Mutating a helical minibinder against RecX

Our target was the regulatory protein RecX from a Clostridiaceae bacterium. The site lay on helices toward the end of its chain, where the basic side chains R150 and R158 flanked a nonpolar patch of F153, M154 and A157, with S167, I170 and E171 alongside.

The target sequence: MKKISSDLKVEGLSDEERALRRRLQDARSEAISFLGLAKKPSGRVAQRLRDEGYDDDIVREVVRELADEGYLDDLAIARRQARQRRGRQAESHFALRQRLLQSGLAHDAVDTALDETLTDRELARDLLDTRFTPELKHLRAADTPPAEKRRLFMRIARLLGSRGFDSELIEELLRRH

The starting design, a minibinder of 63 residues: NEEFEELLKSLSEIFARLAESELKENKFTPEEREAFLKQKKKEFEEFMKEVIEDHEKKERKKQ

In silico complex, binder last:
Amino acid sequence: MKKISSDLKVEGLSDEERALRRRLQDARSEAISFLGLAKKPSGRVAQRLRDEGYDDDIVREVVRELADEGYLDDLAIARRQARQRRGRQAESHFALRQRLLQSGLAHDAVDTALDETLTDRELARDLLDTRFTPELKHLRAADTPPAEKRRLFMRIARLLGSRGFDSELIEELLRRH
Amino acid sequence: NEEFEELLKSLSEIFARLAESELKENKFTPEEREAFLKQKKKEFEEFMKEVIEDHEKKERKKQ
């Protein structure tokens, strides 16, 4: 293990320890410059540092430090994104999780944010009530021809499916009882 | 592309179950049953064609 000068009382820093400190400081400066005034997913910062050639150990340490100091806050980003995905913008937990992870947010932050939000059933209901009120009324009207009811059913099912909701939930919500 | 294929599969399953339910709710003669299934196949094919065409339009706009 390379000796880090911080807590083992090395009187002077070895060449290796000075090089490590310099690399950490350089990586930290790069990360802060990349962030600017913004909050970004920790994975975006990690990827920028890897692209600049820093070792995984350096990248992990810088990301950890910046998270501890409040420059990174994956949970806050995940919570804000999850809150925005309601009503007409609702997505299933599966679809939203995929998208948030792909943006570079930490897995535990994403899972925590999703655990705090509406369930898929509640989200799909919210989407129906905000986007499809006229269509639902027409679908349920006794005088609507069966062929038109089927077309409306499938039109709504298509949108819900495109938002990642599973077919059983879709049918349950659209079935009259 | 993989997500789109899953959507098509889900829609196919939903359509099939709706057609099956309607078939069970009605007392069809054999001739009526055959005509019903033929019409449902046409409706399904037209619906899926629209879904695929709309998807292809969206993919072109992203290019």

Every structure here was computed, and every effect on binding came from a calculated assessment of the interface, with no experiment behind it.

At the start, the binder's first helix laid L7, L11, I14, F15 and L18 across the site, while its R17 and E22 formed salt bridges with the target's E171 and R150. From the second helix, F47 met M154, K40 and E43 lay by R150, and V51 and D54 met R158. Each step mutated the best design so far, and a mutation was carried forward only if its variant became the new best.

Step 1. Scoring of E13→V with E22→N placed the variant far below the starting design in predicted binding. Both sat in the first helix, where E13 had only grazed the target's S167 and E22 had formed a salt bridge with R150. The variant could not be placed reliably on the target. Losing that charge pair was a plausible cause, though the mutations were not separated.

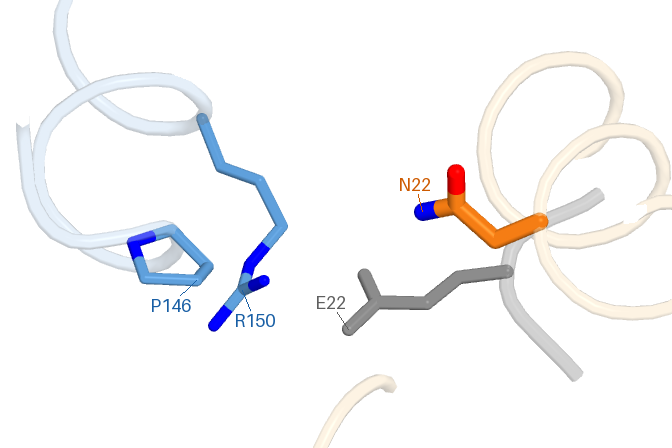
E22→N near the target's P146 and R150, with the old side chain gray, the new one orange and target residues blue. Only one of the repeated predictions is pictured each time, with dashes for its possible hydrogen bonds; some don't hold up in repeat predictions, and the text doesn't count them.

Step 2. The E22→Y variant, set against the starting design, was predicted to be a far weaker binder, and its position on the target was uncertain. Tyrosine can form hydrogen bonds but offers R150 no negative charge. With nothing else mutated, this pointed more directly to the salt bridge.

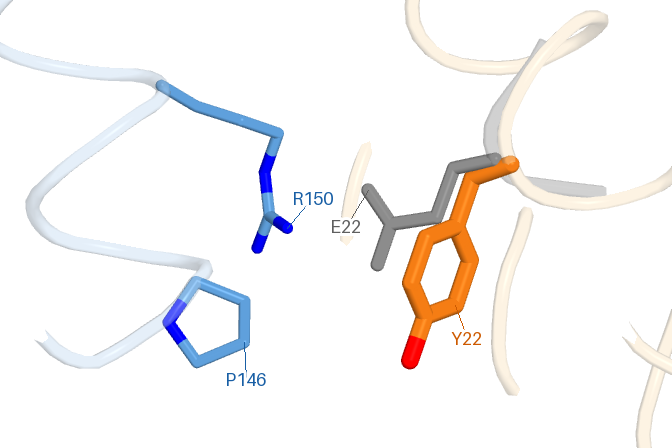
E22→Y overlaid on the earlier pose, near the target's P146 and R150.

Step 3. Modelled binding after S10→H and E13→Y was worse than that of the starting design. Both first-helix positions went from brushing the target's S167 to resting against it, and the binder's L18 reached M154. However, its R17 lost the hydrogen bond to S167, and its I14 lost touch with E171. The two rings may have crowded their neighbours.

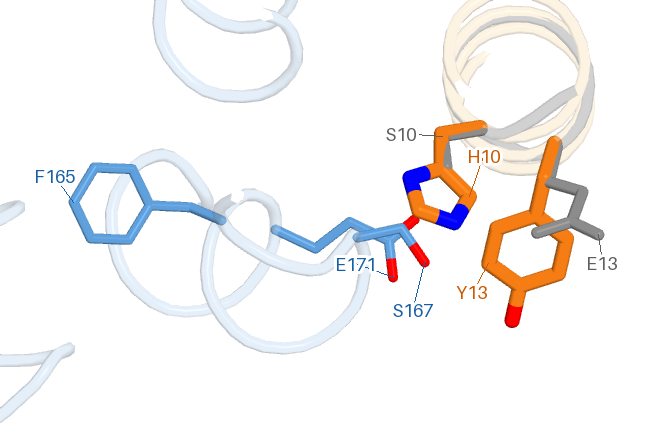
S10→H and E13→Y with the target's F165, S167 and E171.

Step 4. Scoring of E43→R put its predicted binding far below that of the starting design. From the second helix, E43 had also formed a salt bridge with the target's R150, and the variant had no dependable binding mode. Reversing the charge probably turned an attraction into a repulsion.

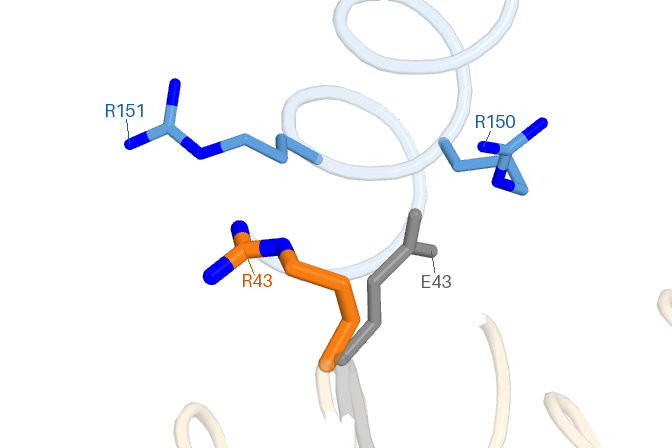
E43→R overlaid on the earlier pose, near the target's R150 and R151.

Step 5. The variant with E22→N and F47→L was expected to bind far more weakly than the starting design, and no convincing complex emerged. It removed the E22 salt bridge to R150 and shrank the second-helix side chain lying against the target's M154. The loss of E22 could have been enough, so we learned little about leucine at 47.

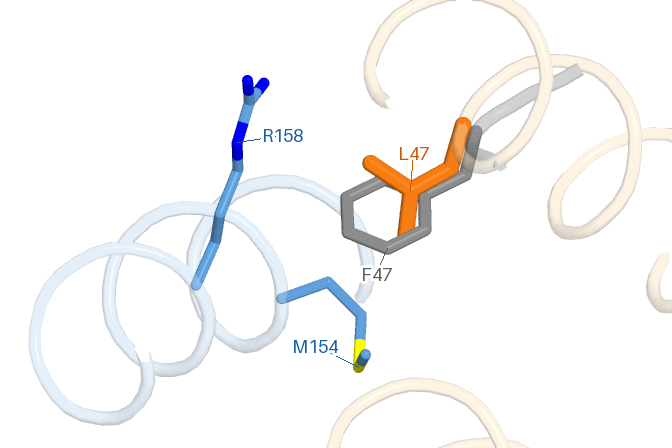
F47→L overlaid on the earlier pose, near the target's M154 and R158.

Step 6. Computed binding after E22→F was far worse than that of the starting design, again without a reliable placement. An aromatic ring can stack against arginine, but here it appeared to be no substitute for a carboxylate paired with R150.

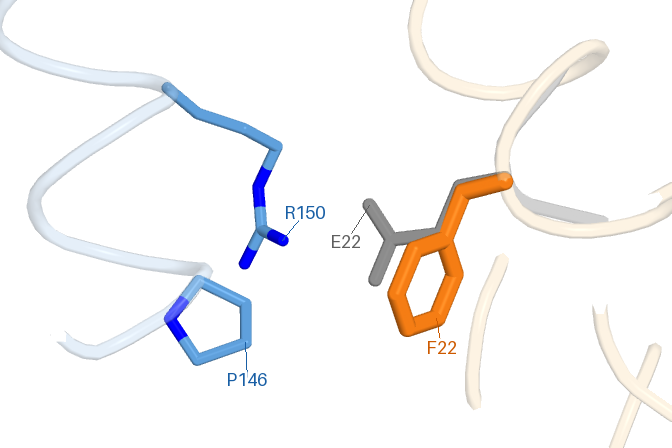
E22→F overlaid on the earlier pose, near the target's P146 and R150.

Step 7. Scoring of L18→I predicted weaker binding than for the starting design. Both side chains lay against the target's F153, so the contacts did not explain the drop. Isoleucine branches closer to the backbone, which may have suited this first-helix position less well.

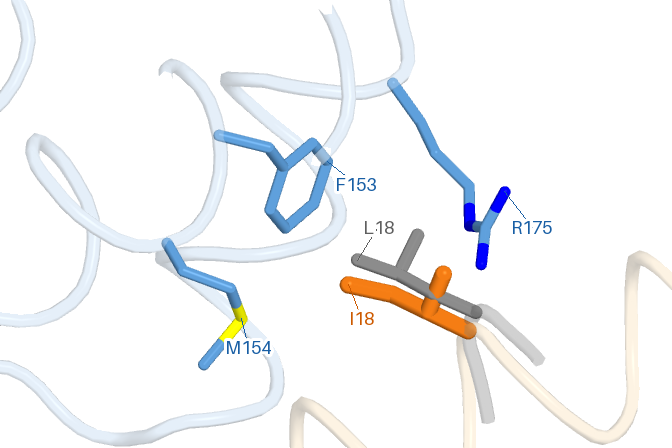
L18→I with the target's F153, M154 and R175.

Step 8. The R17→H variant, set against the starting design, was predicted to be a stronger binder. Arginine had made a salt bridge with the target's E171 and a hydrogen bond to S167. Histidine gave up both, but stayed against E171 and hydrogen-bonded to it. Meanwhile the binder's E13 took up a hydrogen bond to S167, L18 reached M154, and E22 settled against R150. The compact ring may have let the first helix seat more closely. This became the best design so far.

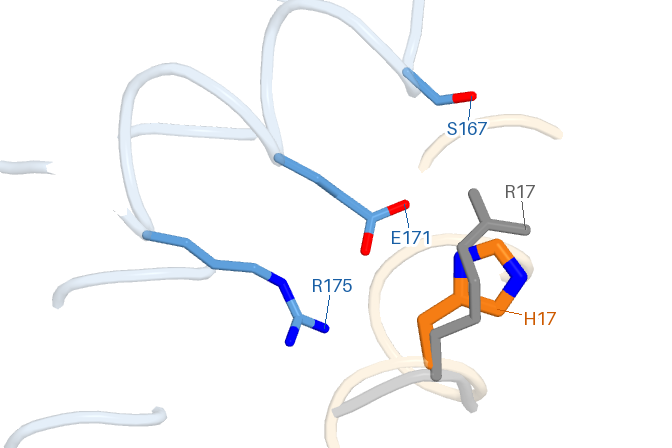
R17→H with the target's S167, E171 and R175.

Step 9. Modelled binding after E22→Y, now made alongside H17, was far worse than that of the best design so far. Glutamate had been both resting against R150 and paired with its charge, and tyrosine again left the complex unresolved. Histidine at 17 had apparently not relaxed the need for this acid.

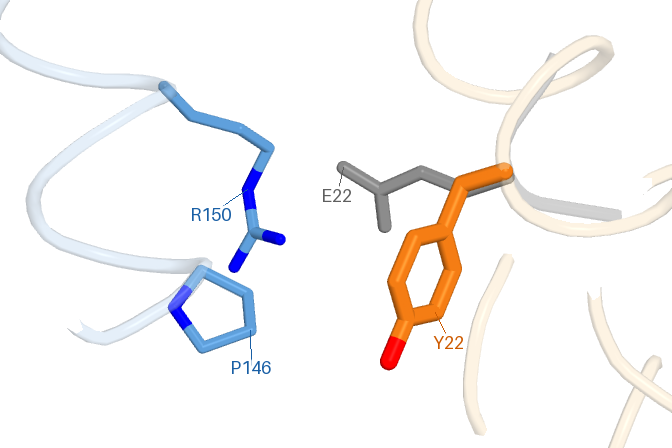
E22→Y overlaid on the pose of the H17 design, near the target's P146 and R150.

Step 10. Scoring of L11→G placed the variant far below the best design so far in predicted binding, with no trustworthy arrangement on the target. L11 had covered the target's M154, A157 and R158 in the middle of the site. Glycine has no side chain to fill that space and also tends to loosen helices, and either effect could have contributed.

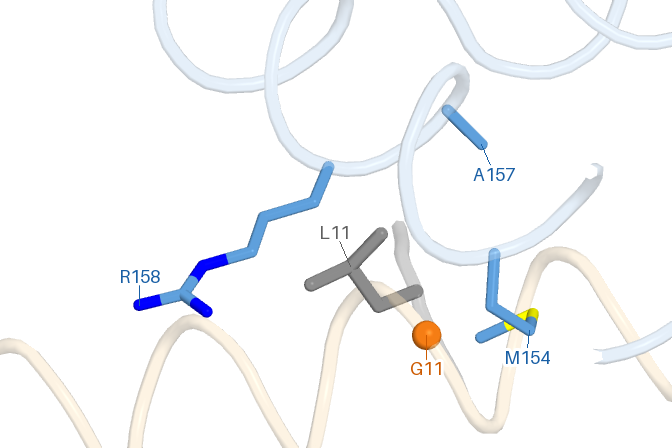
L11→G with the target's M154, A157 and R158.

Step 11. The I14→L variant was computed to be a weaker binder than the best design so far. Leucine kept the first helix in touch with the target's F153, M154, S167, I170 and E171, but missed A157, which isoleucine had by then reached. The two are isomers, so shape was the likely difference. Taken with step 7, this suggested that the preferred isomer depended on the position.

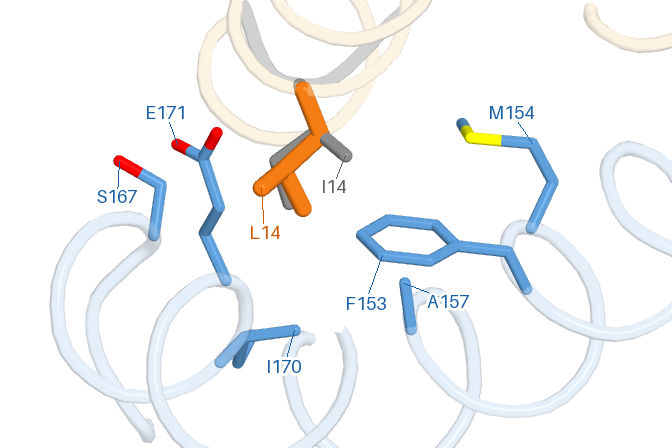
I14→L with the target's F153, M154, A157, S167, I170 and E171.

Step 12. Predicted binding after E13→I was better than that of the best design so far. The hydrogen bond to the target's S167 disappeared, and isoleucine only skimmed S167 and E171. The binder's E22 also rested less closely on R150, though it kept its salt bridge. These contacts did not account for the gain. The new best carried I13 and H17.

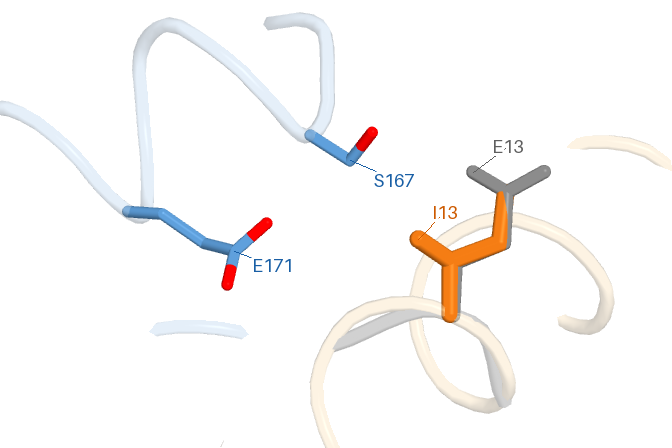
E13→I with the target's S167 and E171.

Step 13. Scoring of L11→R with E43→K predicted far weaker binding than for the best design so far, and the variant could not be positioned with confidence. One positive charge replaced the leucine covering the target's M154, A157 and R158, and another replaced an acid paired with R150. Either could have clashed with this arginine-rich surface.

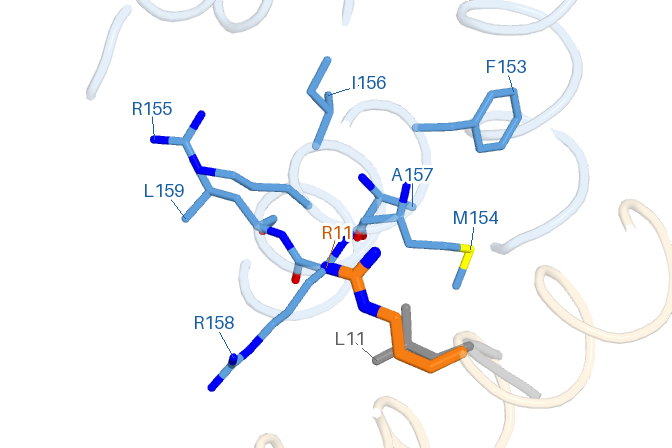
L11→R overlaid on the earlier pose, near the target's residues F153 to L159.

Step 14. The variant with L18→V and E50→W was expected to bind far more weakly than the best design so far, and its binding mode was unclear. L18 had lain against the target's F153 and M154, while E50, on the second helix, had just reached R158. Valine is shorter and branches early, as isoleucine did in step 7, but the bulky tryptophan could equally have been responsible.

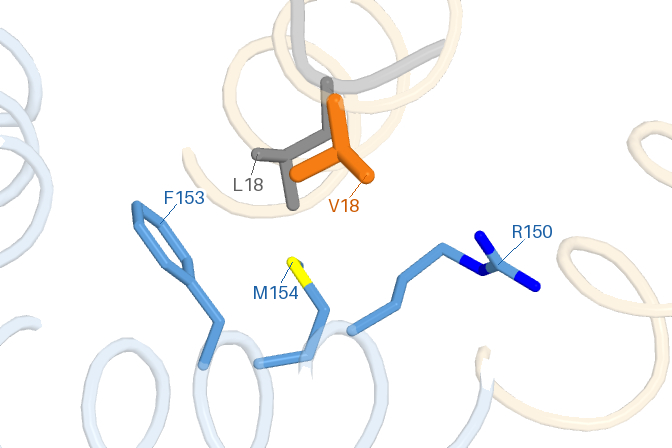
L18→V overlaid on the earlier pose, near the target's R150, F153 and M154.

Step 15. Computed binding after E22→Y and F47→Y was far worse than that of the best design so far, with no credible placement. The pair removed the E22 salt bridge to R150 and added a hydroxyl to the ring lying against the target's M154. Since E22→Y alone had done as much in earlier designs, tyrosine at 47 could not be judged.

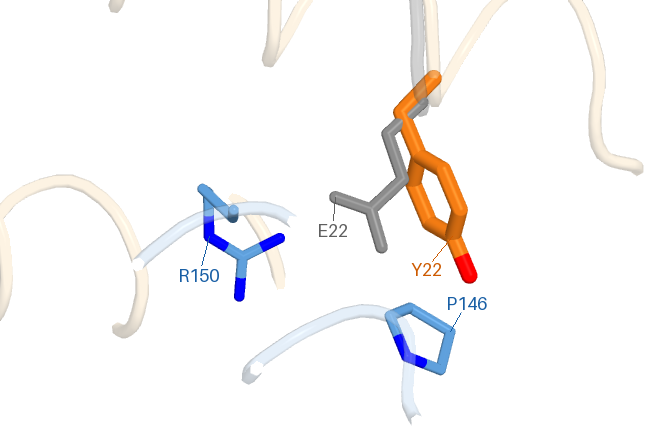
E22→Y overlaid on the pose of the I13 and H17 design, near the target's P146 and R150.

Step 16. Scoring of F15→Y with K40→S placed the variant above the best design so far in predicted binding. In the first helix, tyrosine stayed against the target's M154, as phenylalanine had. In the second, lysine had held a positive charge close to R150, whereas serine made no lasting contact. The binder's L18 now reached R150, and its F47 reached R158. Relief of charge repulsion was an appealing explanation, but neither mutation was tested alone. Both joined I13 and H17 in the new best.

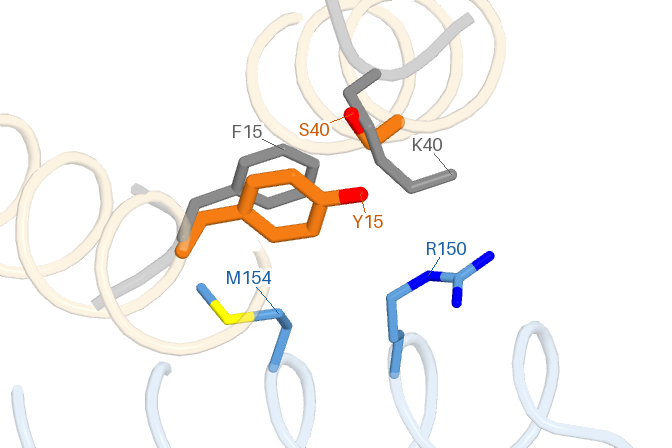
F15→Y and K40→S with the target's R150 and M154.

Step 17. The E50→D variant was predicted to bind about as well as the best design so far, and was not kept. Both acids made only glancing contact with the target's R158. Shortening a peripheral side chain while preserving its charge seemed to matter little.

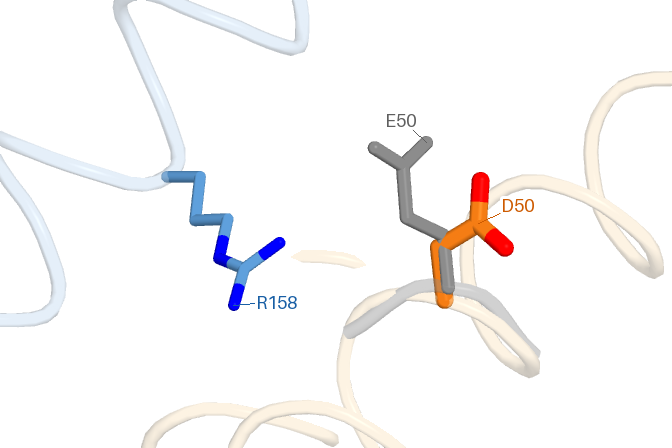
E50→D with the target's R158.

Step 18. Modelled binding after I13→E, a return to the original residue, was on par with that of the best design so far, so I13 stayed. Glutamate grazed the target's S167, where isoleucine had grazed both S167 and E171. The advantage from step 12 did not reappear alongside Y15 and S40, suggesting that it depended on the rest of the design.

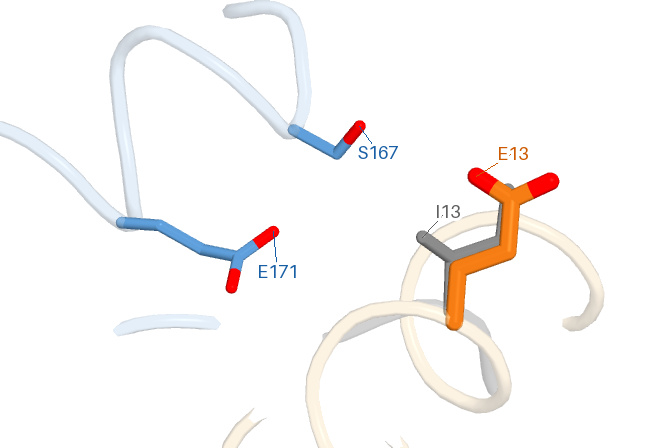
I13→E with the target's S167 and E171.

Step 19. Scoring of H17→F left predicted binding level with that of the best design so far, and H17 was retained. Phenylalanine lost the hydrogen bond to the target's E171 but lay against both E171 and R175. Elsewhere the binder's I13, F36 and F44 gained contact with S167, R150 and M154, respectively, while L7 left S162 and I14 left F153 and M154. These shifts may have cancelled out, and the hydrogen bond appeared dispensable.

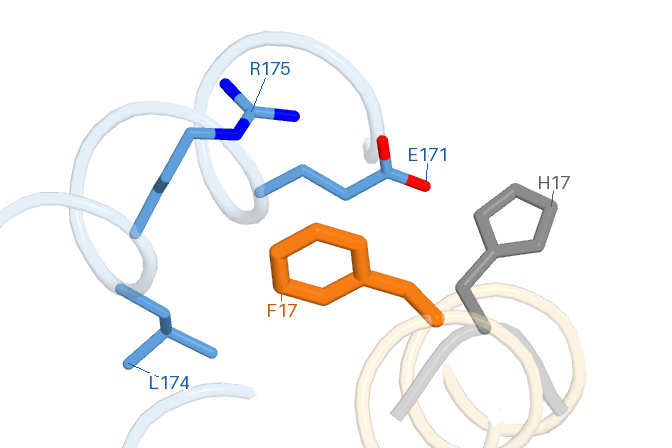
H17→F with the target's E171, L174 and R175.

The best design overall came from step 16 and carried E13→I, F15→Y, R17→H and K40→S. It was predicted to bind far better than the starting design, with a confidently modelled interface.

Its sequence: NEEFEELLKSLSIIYAHLAESELKENKFTPEEREAFLKQSKKEFEEFMKEVIEDHEKKERKKQ

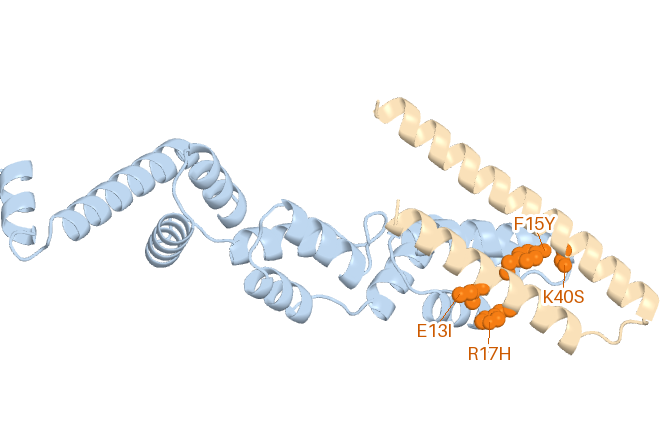
The final complex, with the target pale blue, the binder pale orange and side chains that differ from the start as orange spheres.

So what did this target want? The predictions favored a closely fitted nonpolar face on the first helix: leucine at 11 over the target's M154, A157 and R158, isoleucine at 14 between F153 and I170, and leucine at 18 against F153 and M154. Aromatic rings at binder positions 15 and 47 also covered M154. L7, against G161 and S162, and V51 and D54, against R158, completed the modelled interface but were never varied.

The predictions also favored acids at binder positions 22 and 43, both paired with the target's R150. Serine in place of the nearby lysine at 40 fitted that picture, though it was tested only together with Y15. At 17, beside E171, histidine was preferred to arginine, and phenylalanine later did about as well. Position 50 accepted either acid, and position 13 ended up accepting isoleucine or glutamate.

The things to avoid, by these predictions, were losing the acid at 22, putting a positive charge at 43, stripping away the side chain at 11, exchanging leucine and isoleucine at 14 or 18, and placing bulky rings at 10 and 13 together.